# Side-chain replacements in a minibinder against a NADAR domain protein

A lysine sat in a loop between two helical stretches of the target, offering a positive charge, a long hydrocarbon stem and an accessible backbone. The target was a NADAR domain-containing protein from the Patescibacteria group, and the binder was an 87-residue helical miniprotein. Nothing was assayed: all structures and effects on binding were a model's predictions.

Target sequence: MLPLEIFYIYFSPYTAHAIEIDGVVYPTLEHAYQCARYTDPKIIAEIISAKSPVKAWKASSKYKHLQIPEFKTGEHKLKIMEKLMRLKTEQHEEIQKALIDSGDLEIVKHIVTPPPGDSFWDDGEDGKGLNHIGKIWMKIREGLIDAT

Starting binder: MSVARKLRAMLEALEEKGKGVSEDVKEDTEELAGFARRWLEDLEEKIKNGDISPEGQPKFEEVTLYAILFLKSHIIALLAIDEMRRQ

This is the structural model for those sequences.
Amino acid sequence: MLPLEIFYIYFSPYTAHAIEIDGVVYPTLEHAYQCARYTDPKIIAEIISAKSPVKAWKASSKYKHLQIPEFKTGEHKLKIMEKLMRLKTEQHEEIQKALIDSGDLEIVKHIVTPPPGDSFWDDGEDGKGLNHIGKIWMKIREGLIDAT
Amino acid sequence: MSVARKLRAMLEALEEKGKGVSEDVKEDTEELAGFARRWLEDLEEKIKNGDISPEGQPKFEEVTLYAILFLKSHIIALLAIDEMRRQ
């Protein structure tokens, strides 16, 4: 299994690896993901202006009832998260190297927030969470290794 | 050095670093630090009282480490964002 420290340096949505989309800079993957829930430019600007990924999450939480309907489905959440994780990989060579260097180690997003966690994205309190963040990283890694 | 003592050293260093964060993120930083500290202190108490098996102790240590690393990630991110925005 991938060392915990390596996950928090490179693969957590909270790392300071900015993502640029159409000239807009999102300070972290978390900022970008939370902005994707909305079309209202005032809400998006508030989230982007957050001084930490925790603040970005909290700002988004206030408006969750206004998120686009597609975000109610796991399919859309997966599509958007993978798109952003691929952009983070494409835009940061150290992420590419960290993925390749991780070899075939299992990548797991462990529950680290105050309970309850999010068993869709992480391994959950009982270790039976879906770990979609880890699964997407391993999928992206496989594509990088195959392209060499 | 025991794992719990190592975890305590990590947490105390991060708590000290967190004193330098800007006022508008200080409450969140203190909340995350408090969460990590509660896990660490519960672990330390369980070890002291013999309330934890040798087989169970690594799991509690792992969860405590998760909380500490999340605090570390938070502090690194907010400092990087502050630097990014001074330009």
């Amino acid at each position: 299994m991938l060392p915990l420290e390596i996950f928090y340096i490179y693969f957590s949505p909270y790392t300071a690896h900015a993502i640029e989309i159409d000239g807009v800079v999102y300070p972290t993957l978390e900022h970008a993901y939370q902005c994707a829930r909305y079309t209202d430019p005032k809400i998006i600007a508030e989230i982007i202006s957050a001084k930490s990924p925790v603040k970005a999450w909290k700002a988004s939480s206030k408006y969750k009832h206004l998120q686009i309907p597609e975000f109610k489905t796991g399919e859309h959440k997966l599509k958007i998260m993978e798109k952003l994780m691929r952009l983070k990989t494409e835009q940061h060579e150290e992420i590419q190297k960290a993925l390749i260097d991780s070899g075939d180690l299992e990548i797991v997003k462990h529950i680290v927030t105050p309970p309850p966690g999010d068993s869709f994205w992480d391994d959950g309190e009982d270790g039976k969470g879906l770990n979609h963040i880890g699964k997407i990283w391993m999928k992206i890694r496989e594509g990088l290794i195959d392209a060499t | 050095m025991s794992v719990a003592r190592k975890l305590r050293a990590m947490l105390e260093a991060l708590e000290e670093k967190g004193k330098g964060v800007s006022e508008d993120v200080k409450e969140d930083t203190e909340e995350l630090a408090g969460f990590a500290r509660r896990w660490l202190e519960d672990l330390e108490e369980k070890i002291k009282n013999g309330d934890i098996s040798p087989e169970g102790q690594p799991k509690f240590e792992e969860v405590t480490l998760y909380a500490i690393l999340f605090l570390k990630s938070h502090i690194i991110a907010l400092l990087a964002i502050d630097e990014m925005r001074r330009q």

On binder helix 2, Asp24, Asp28 and Glu31 formed salt bridges with target Lys51, Lys55 and Lys58. Helix 3 laid mostly hydrophobic side chains across the site, and its Arg85 hydrogen-bonded to the target backbone. Every replacement below was made in the binder, and each mutant was compared with the baseline, meaning the best design up to that point.

## Mutant 1: aspartate 28 to histidine, leucine 69 to valine

The binding prediction for this pair was a large loss. Asp28 had bridged target Lys55 and Lys58, while Leu69 had rested on target Leu4, Glu5 and Tyr8. The mutant could not be placed reliably, but losing a negative charge and shortening a hydrophobic side chain could both have hurt.

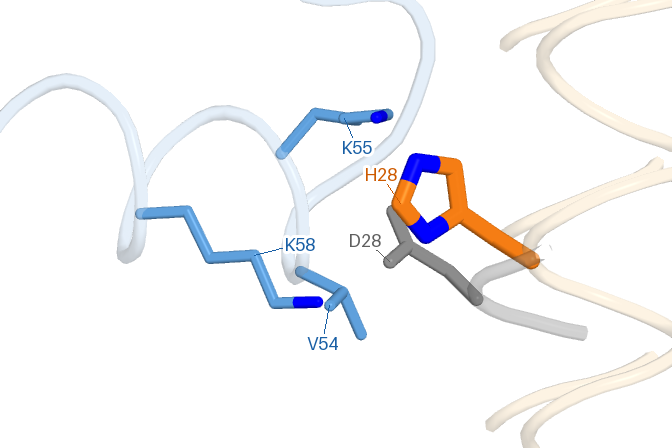
Aspartate 28 to histidine, laid onto the baseline pose, with the old side chain gray, the new one orange and target Val54, Lys55 and Lys58 blue. Dashes in these pictures mark polar contacts in a single prediction; the description keeps to bonds found in a majority of the models.

## Mutant 2: leucine 69 to valine, arginine 85 to glutamate

Introduced into the baseline, these replacements produced a predicted loss in binding. Arg85 had hydrogen-bonded to the backbone of target Ile48, Ser49 and Ala50. Glutamate cannot donate such bonds to carbonyls, which may have contributed, though no dependable structure emerged.

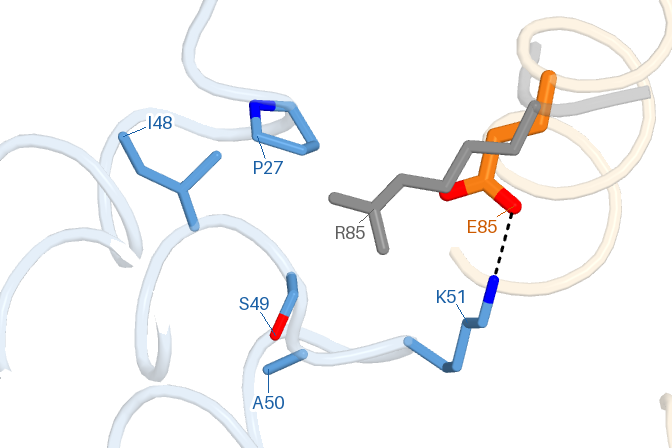
Arginine 85 to glutamate, beside target Ile48, Ser49 and Ala50.

## Mutant 3: aspartate 24 to tryptophan, glutamate 62 to leucine

Modeling suggested that the binder lost much of its affinity. Asp24 had paired with target Lys51, whereas Glu62 had only grazed target Leu4 and His110. The new arrangement was uncertain, but giving up the salt bridge seemed the likelier cost.

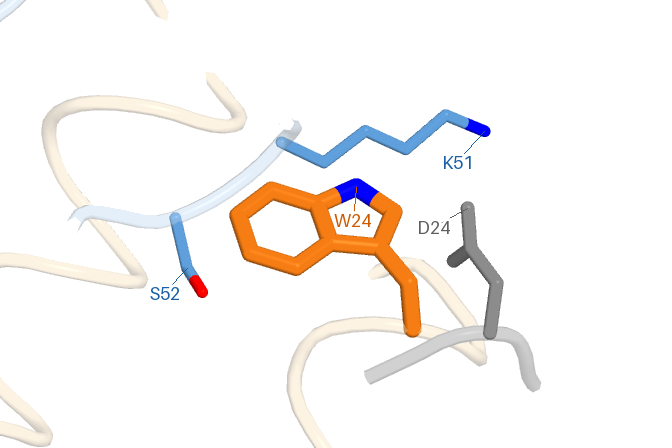
Aspartate 24 to tryptophan, near target Lys51 and Ser52.

## Mutant 4: threonine 29 to tyrosine, serine 53 to aspartate, arginine 85 to glutamate

Incorporating all three was predicted to reduce affinity sharply. Neither Thr29 on helix 2 nor Ser53 in a binder loop had made steady target contact. Removing the arginine's backbone bonds was the evident suspect, but without a trustworthy pose the other replacements could not be cleared.

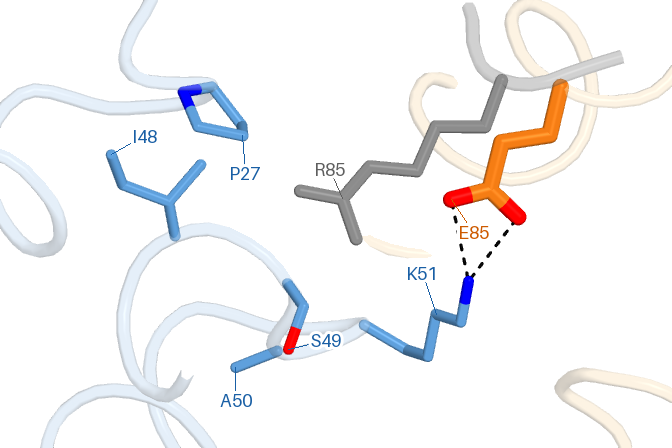
Arginine 85 to glutamate, with target Pro27 and Ile48 through Lys51.

## Mutant 5: serine 73 to valine, histidine 74 to isoleucine

This pair was expected to weaken binding greatly. Ser73 had brushed target Tyr8, Ser12, Tyr14 and Thr15, and His74 had leaned on target Val54. The complex was not confidently modeled. Adjacent beta-branched residues, which fork close to the backbone, may have strained helix 3.

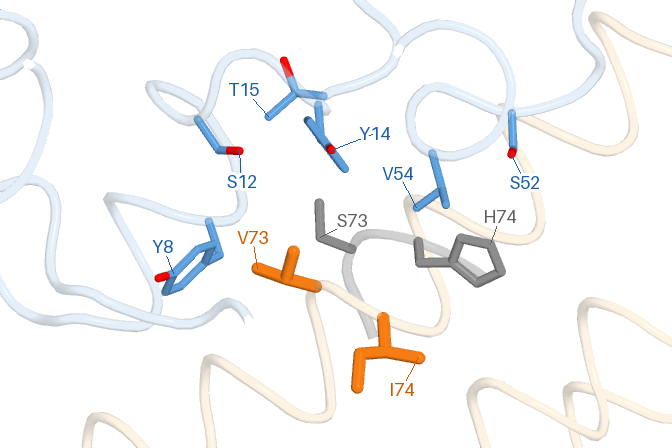
Serine 73 to valine and histidine 74 to isoleucine, laid onto the baseline pose near target Tyr14 and Val54.

## Mutant 6: aspartate 28 to alanine, glutamate 31 to aspartate, phenylalanine 35 to tryptophan

As a variant of the baseline, this was a weaker predicted binder. Both acids had paired with target Lys58, and Phe35 had covered target Thr113 and Pro114. Deleting one charge, shortening the other's reach and enlarging the ring plausibly disturbed helix 2's fit, though its placement remained unclear.

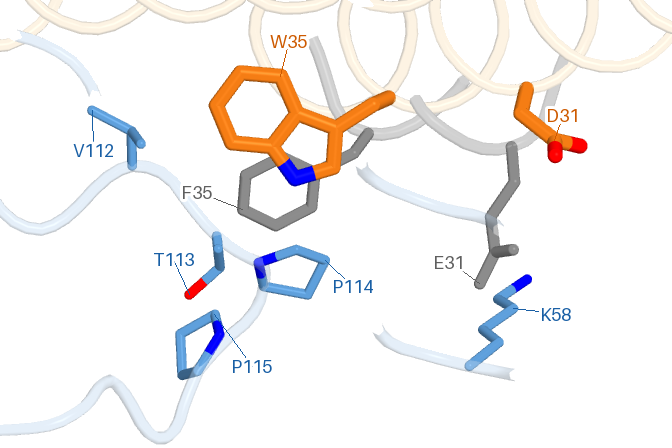
Phenylalanine 35 to tryptophan and glutamate 31 to aspartate, laid onto the baseline pose near target Lys58, Thr113 and Pro114.

## Mutant 7: phenylalanine 35 to serine, histidine 74 to phenylalanine, arginine 85 to tyrosine

The computed verdict on binding was a heavy loss, and no reliable pose accompanied it. Serine was probably too small to cover target Thr113 and Pro114, and tyrosine unable to reproduce arginine's spread of hydrogen bonds. The part played by Phe74 could not be separated.

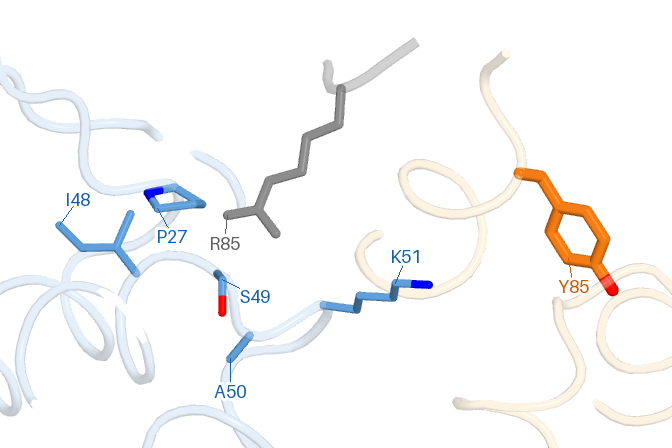
Arginine 85 to tyrosine, laid onto the baseline pose beside target Ile48, Ser49 and Ala50.

## Mutant 8: phenylalanine 70 to threonine, arginine 85 to lysine

In the baseline, this pair produced a steep drop in predicted binding. Threonine removed the ring that had lain against target Tyr14 and Val112. Lysine kept arginine's charge but lacked its broad hydrogen-bonding head. Either could have mattered, and the mutant's geometry was unresolved.

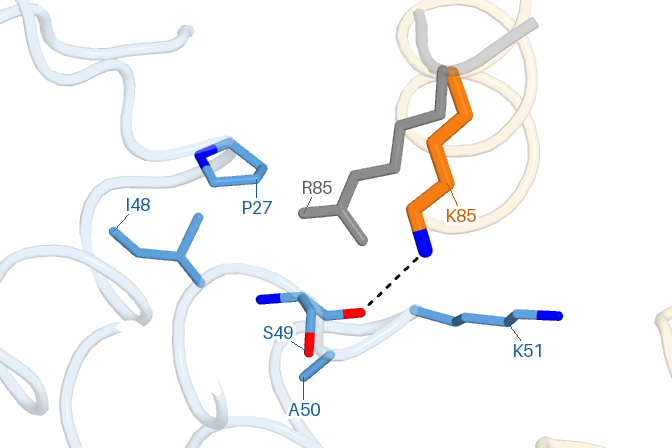
Arginine 85 to lysine, facing target Ile48, Ser49 and Ala50.

## Mutant 9: valine 25 to asparagine, leucine 78 to alanine

Modeling suggested that the binder gained a great deal of affinity. Val25 had simply rested against target Lys51 and Lys55, whereas Asn25 hydrogen-bonded to the target's Lys51 backbone and Ser52. Position 78 only skimmed that loop before and after, so the amide was the likelier contributor, though untested alone.

Elsewhere, binder Glu62 engaged target His110 and Val112, and binder Val63 also reached Val112. Binder Tyr66 drew away from target Leu4 and His110, as did binder His74 from target Val54. This mutant became the baseline.

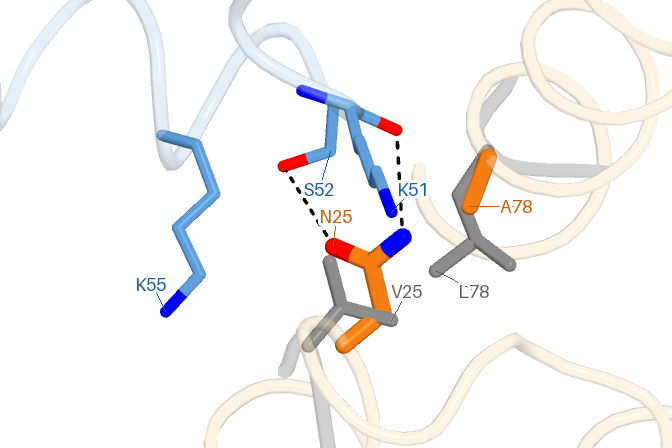
Valine 25 to asparagine and leucine 78 to alanine, around target Lys51, Ser52 and Lys55.

## Mutant 10: glutamate 62 to valine, leucine 69 to tryptophan

Incorporating these was predicted to leave affinity about the same. Trp69 covered target Leu4, Glu5 and Tyr8 as leucine had. Val62 lost hold of target His110 and Val112, but binder Tyr66 bonded to that histidine, perhaps compensating. Neither replacement was kept.

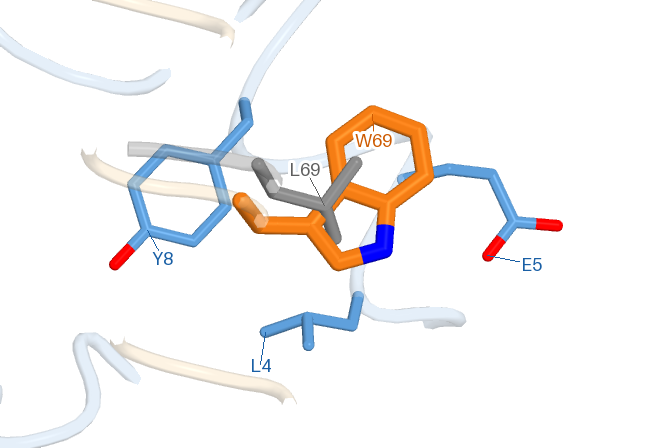
Leucine 69 to tryptophan, against target Leu4, Glu5 and Tyr8.

## Mutant 11: aspartate 28 to glutamate, alanine 77 to isoleucine, isoleucine 81 to valine

These replacements were expected to weaken binding severely. Ala77 had sat against target Pro53, and Ile81 against target Pro27, Lys51 and Ser52. With no firm pose, crowding at 77, a gap at 81 and a displaced charge at 28 all remained possible explanations.

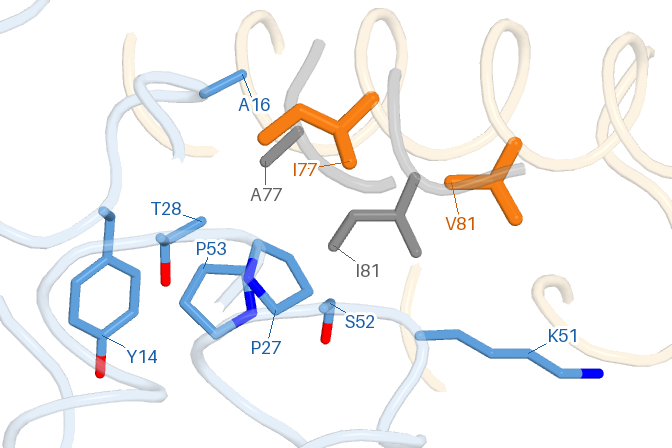
Alanine 77 to isoleucine and isoleucine 81 to valine, near target Pro27, Lys51 and Pro53.

## Mutant 12: glutamate 62 to tyrosine, serine 73 to threonine

This variant of the baseline was a stronger predicted binder. Where serine had made only glancing contact, Thr73 hydrogen-bonded to the backbone of target Tyr8 and nestled against target Tyr14 and Thr15. Its added methyl probably filled space while the hydroxyl stayed available. Tyr62 kept a hydrogen bond to target His110 and also packed against it. Both replacements were carried forward.

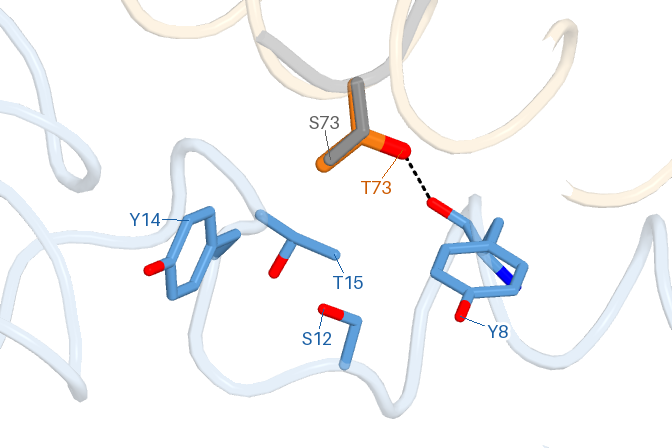
Serine 73 to threonine, among target Tyr8, Ser12, Tyr14 and Thr15.

## Mutant 13: tryptophan 39 to methionine, valine 63 to aspartate, tyrosine 66 to alanine

The binding prediction for this trio was a gain. Trp39 had lacked steady target contact, but Met39 reached target Val112. Asp63 stayed against that valine and added a hydrogen bond to target His110. Ala66 gave up tyrosine's packing with target Tyr8, Ile111 and Val112, possibly letting its neighbors settle closer.

Binder Tyr62 traded its hydrogen bond for contact with target Met1 and Leu4, and binder Phe35 regained target Pro114. All three replacements entered the baseline.

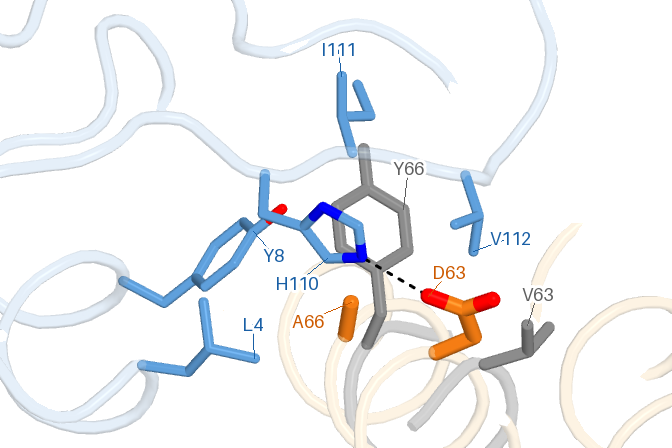
Tyrosine 66 to alanine and valine 63 to aspartate, near target Tyr8, His110 and Val112.

## Mutant 14: leucine 65 to histidine, alanine 66 to serine

Introduced into the baseline, this pair produced no net change in computed binding. His65 touched target Leu4 as leucine had, Ser66 hydrogen-bonded to target Tyr8 and the His110 backbone, and binder Lys72 paired with target Glu5. The new bonds may only have repaid the cost of stripping water from polar groups. The baseline stood.

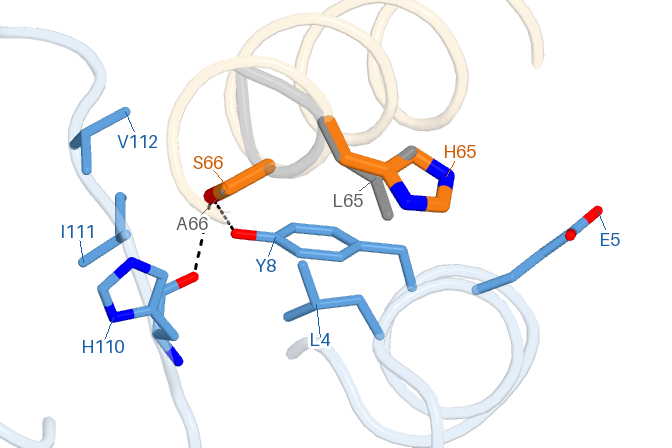
Alanine 66 to serine and leucine 65 to histidine, beside target Leu4, Tyr8 and His110.

## Mutant 15: asparagine 25 to tryptophan, aspartate 28 to tyrosine, arginine 85 to glutamate

Modeling suggested a large loss of affinity. Trp25 lacked asparagine's bond to the target Lys51 backbone, and Tyr28 lay against target Ser52 and Val54 instead of forming salt bridges. Glu85 made no lasting contact, and binder Asp24 also loosened. Added bulk apparently could not replace this polar network.

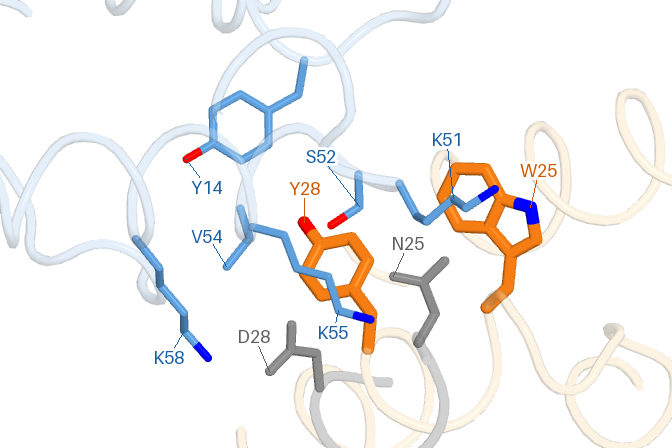
Aspartate 28 to tyrosine and asparagine 25 to tryptophan, near target Lys51, Lys55 and Lys58.

## Mutant 16: aspartate 28 to glutamate, alanine 77 to isoleucine, isoleucine 81 to asparagine

Incorporating this set was predicted to cut affinity drastically, and no credible pose was found. Asparagine put a polar group where isoleucine had met target Pro27. Mutant 11 fared similarly with valine there, which cast suspicion on the two shared replacements without clearing position 81.

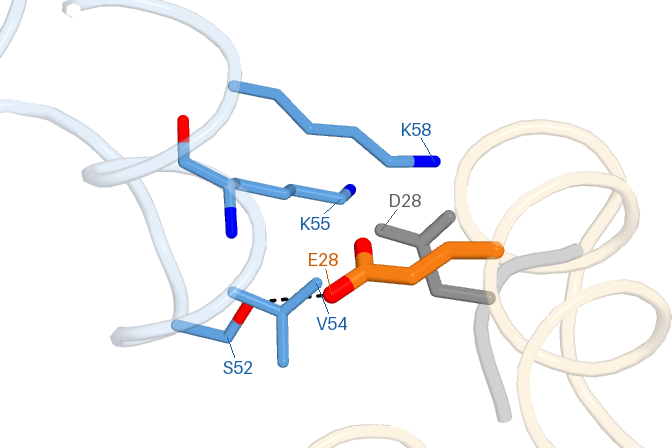
Aspartate 28 to glutamate, beside target Lys55 and Lys58.

## Mutant 17: leucine 65 to tryptophan, leucine 69 to alanine, histidine 74 to tryptophan

This combination was expected to weaken binding greatly. Ala69 retained target Tyr8 but lost target Leu4 and Glu5. Trp65 still touched that leucine, while Trp74 spread over target Tyr14, Ser52, Pro53 and Val54, where histidine had made little contact. A hollow at 69 or crowding at 74 may have outweighed the added surface.

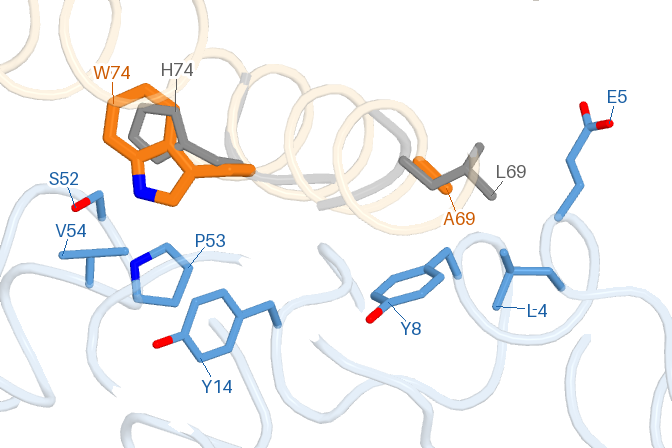
Histidine 74 to tryptophan and leucine 69 to alanine, with target Leu4, Tyr8, Tyr14 and Val54.

## Mutant 18: tyrosine 62 to arginine, alanine 77 to asparagine

As a variant of the baseline, this was a weaker predicted binder. Arg62 left target Met1 but bonded to target His110 and Asp123. Asn77 kept target Pro53 and bonded to the backbone of target Ala16, while binder Thr73 slipped off target Thr15. With so much gained, the contacts did not readily explain the loss, though crowding at 77 would also fit the isoleucine mutants.

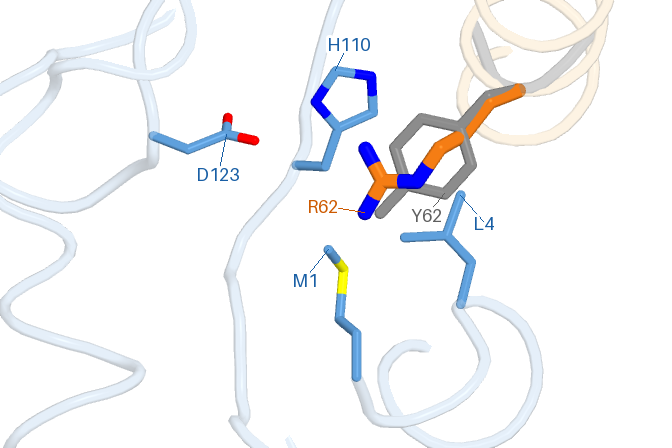
Tyrosine 62 to arginine, among target Met1, Leu4, His110 and Asp123.

## The resulting design

The best design overall was mutant 13, which also carried the replacements of mutants 9 and 12. It was predicted to bind far better than the start, with a confidently modeled interface.

Final binder: MSVARKLRAMLEALEEKGKGVSEDNKEDTEELAGFARRMLEDLEEKIKNGDISPEGQPKFEYDTLAAILFLKTHIIAALAIDEMRRQ

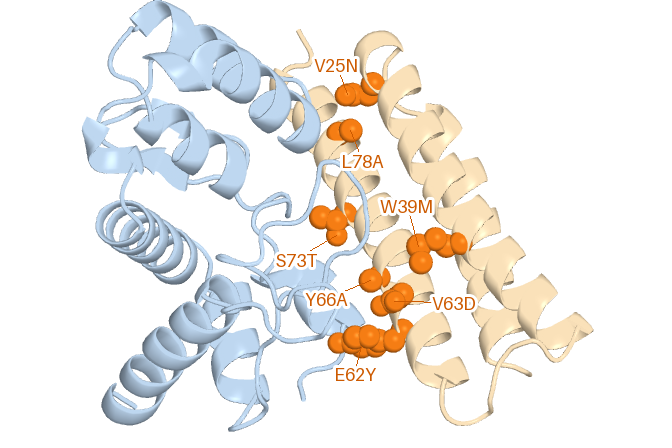
The whole final complex, with the target pale blue, the binder pale orange and side chains that differ from the start as orange spheres.

## What this target wanted from a binder

Around target Lys51, the predictions favored well-placed polar groups: aspartates at binder positions 24 and 28 for the target lysines, asparagine at 25 for the loop backbone, and arginine at 85 for the backbone of target residues 48 to 50.

Across the rest of the site, they favored hydrophobic cover from binder Phe35, Met39, Leu65, Leu69, Phe70 and Ile81, with a small Ala77 against target Pro53. Threonine at 73 combined packing with a backbone bond, and binder Tyr62 and Asp63 engaged target His110. Binder positions 62, 65 and 66 tolerated some variety, and 69 accepted a larger ring.

The predictions disfavored mutants that replaced binder Asp24, Asp28 or Arg85, shrank positions 69, 70 or 81, enlarged 77, or put a bulky hydrophobe at 74. Because the replacements came in groups, these position-by-position preferences remained inferences. Extra contacts alone did not ensure stronger predicted binding.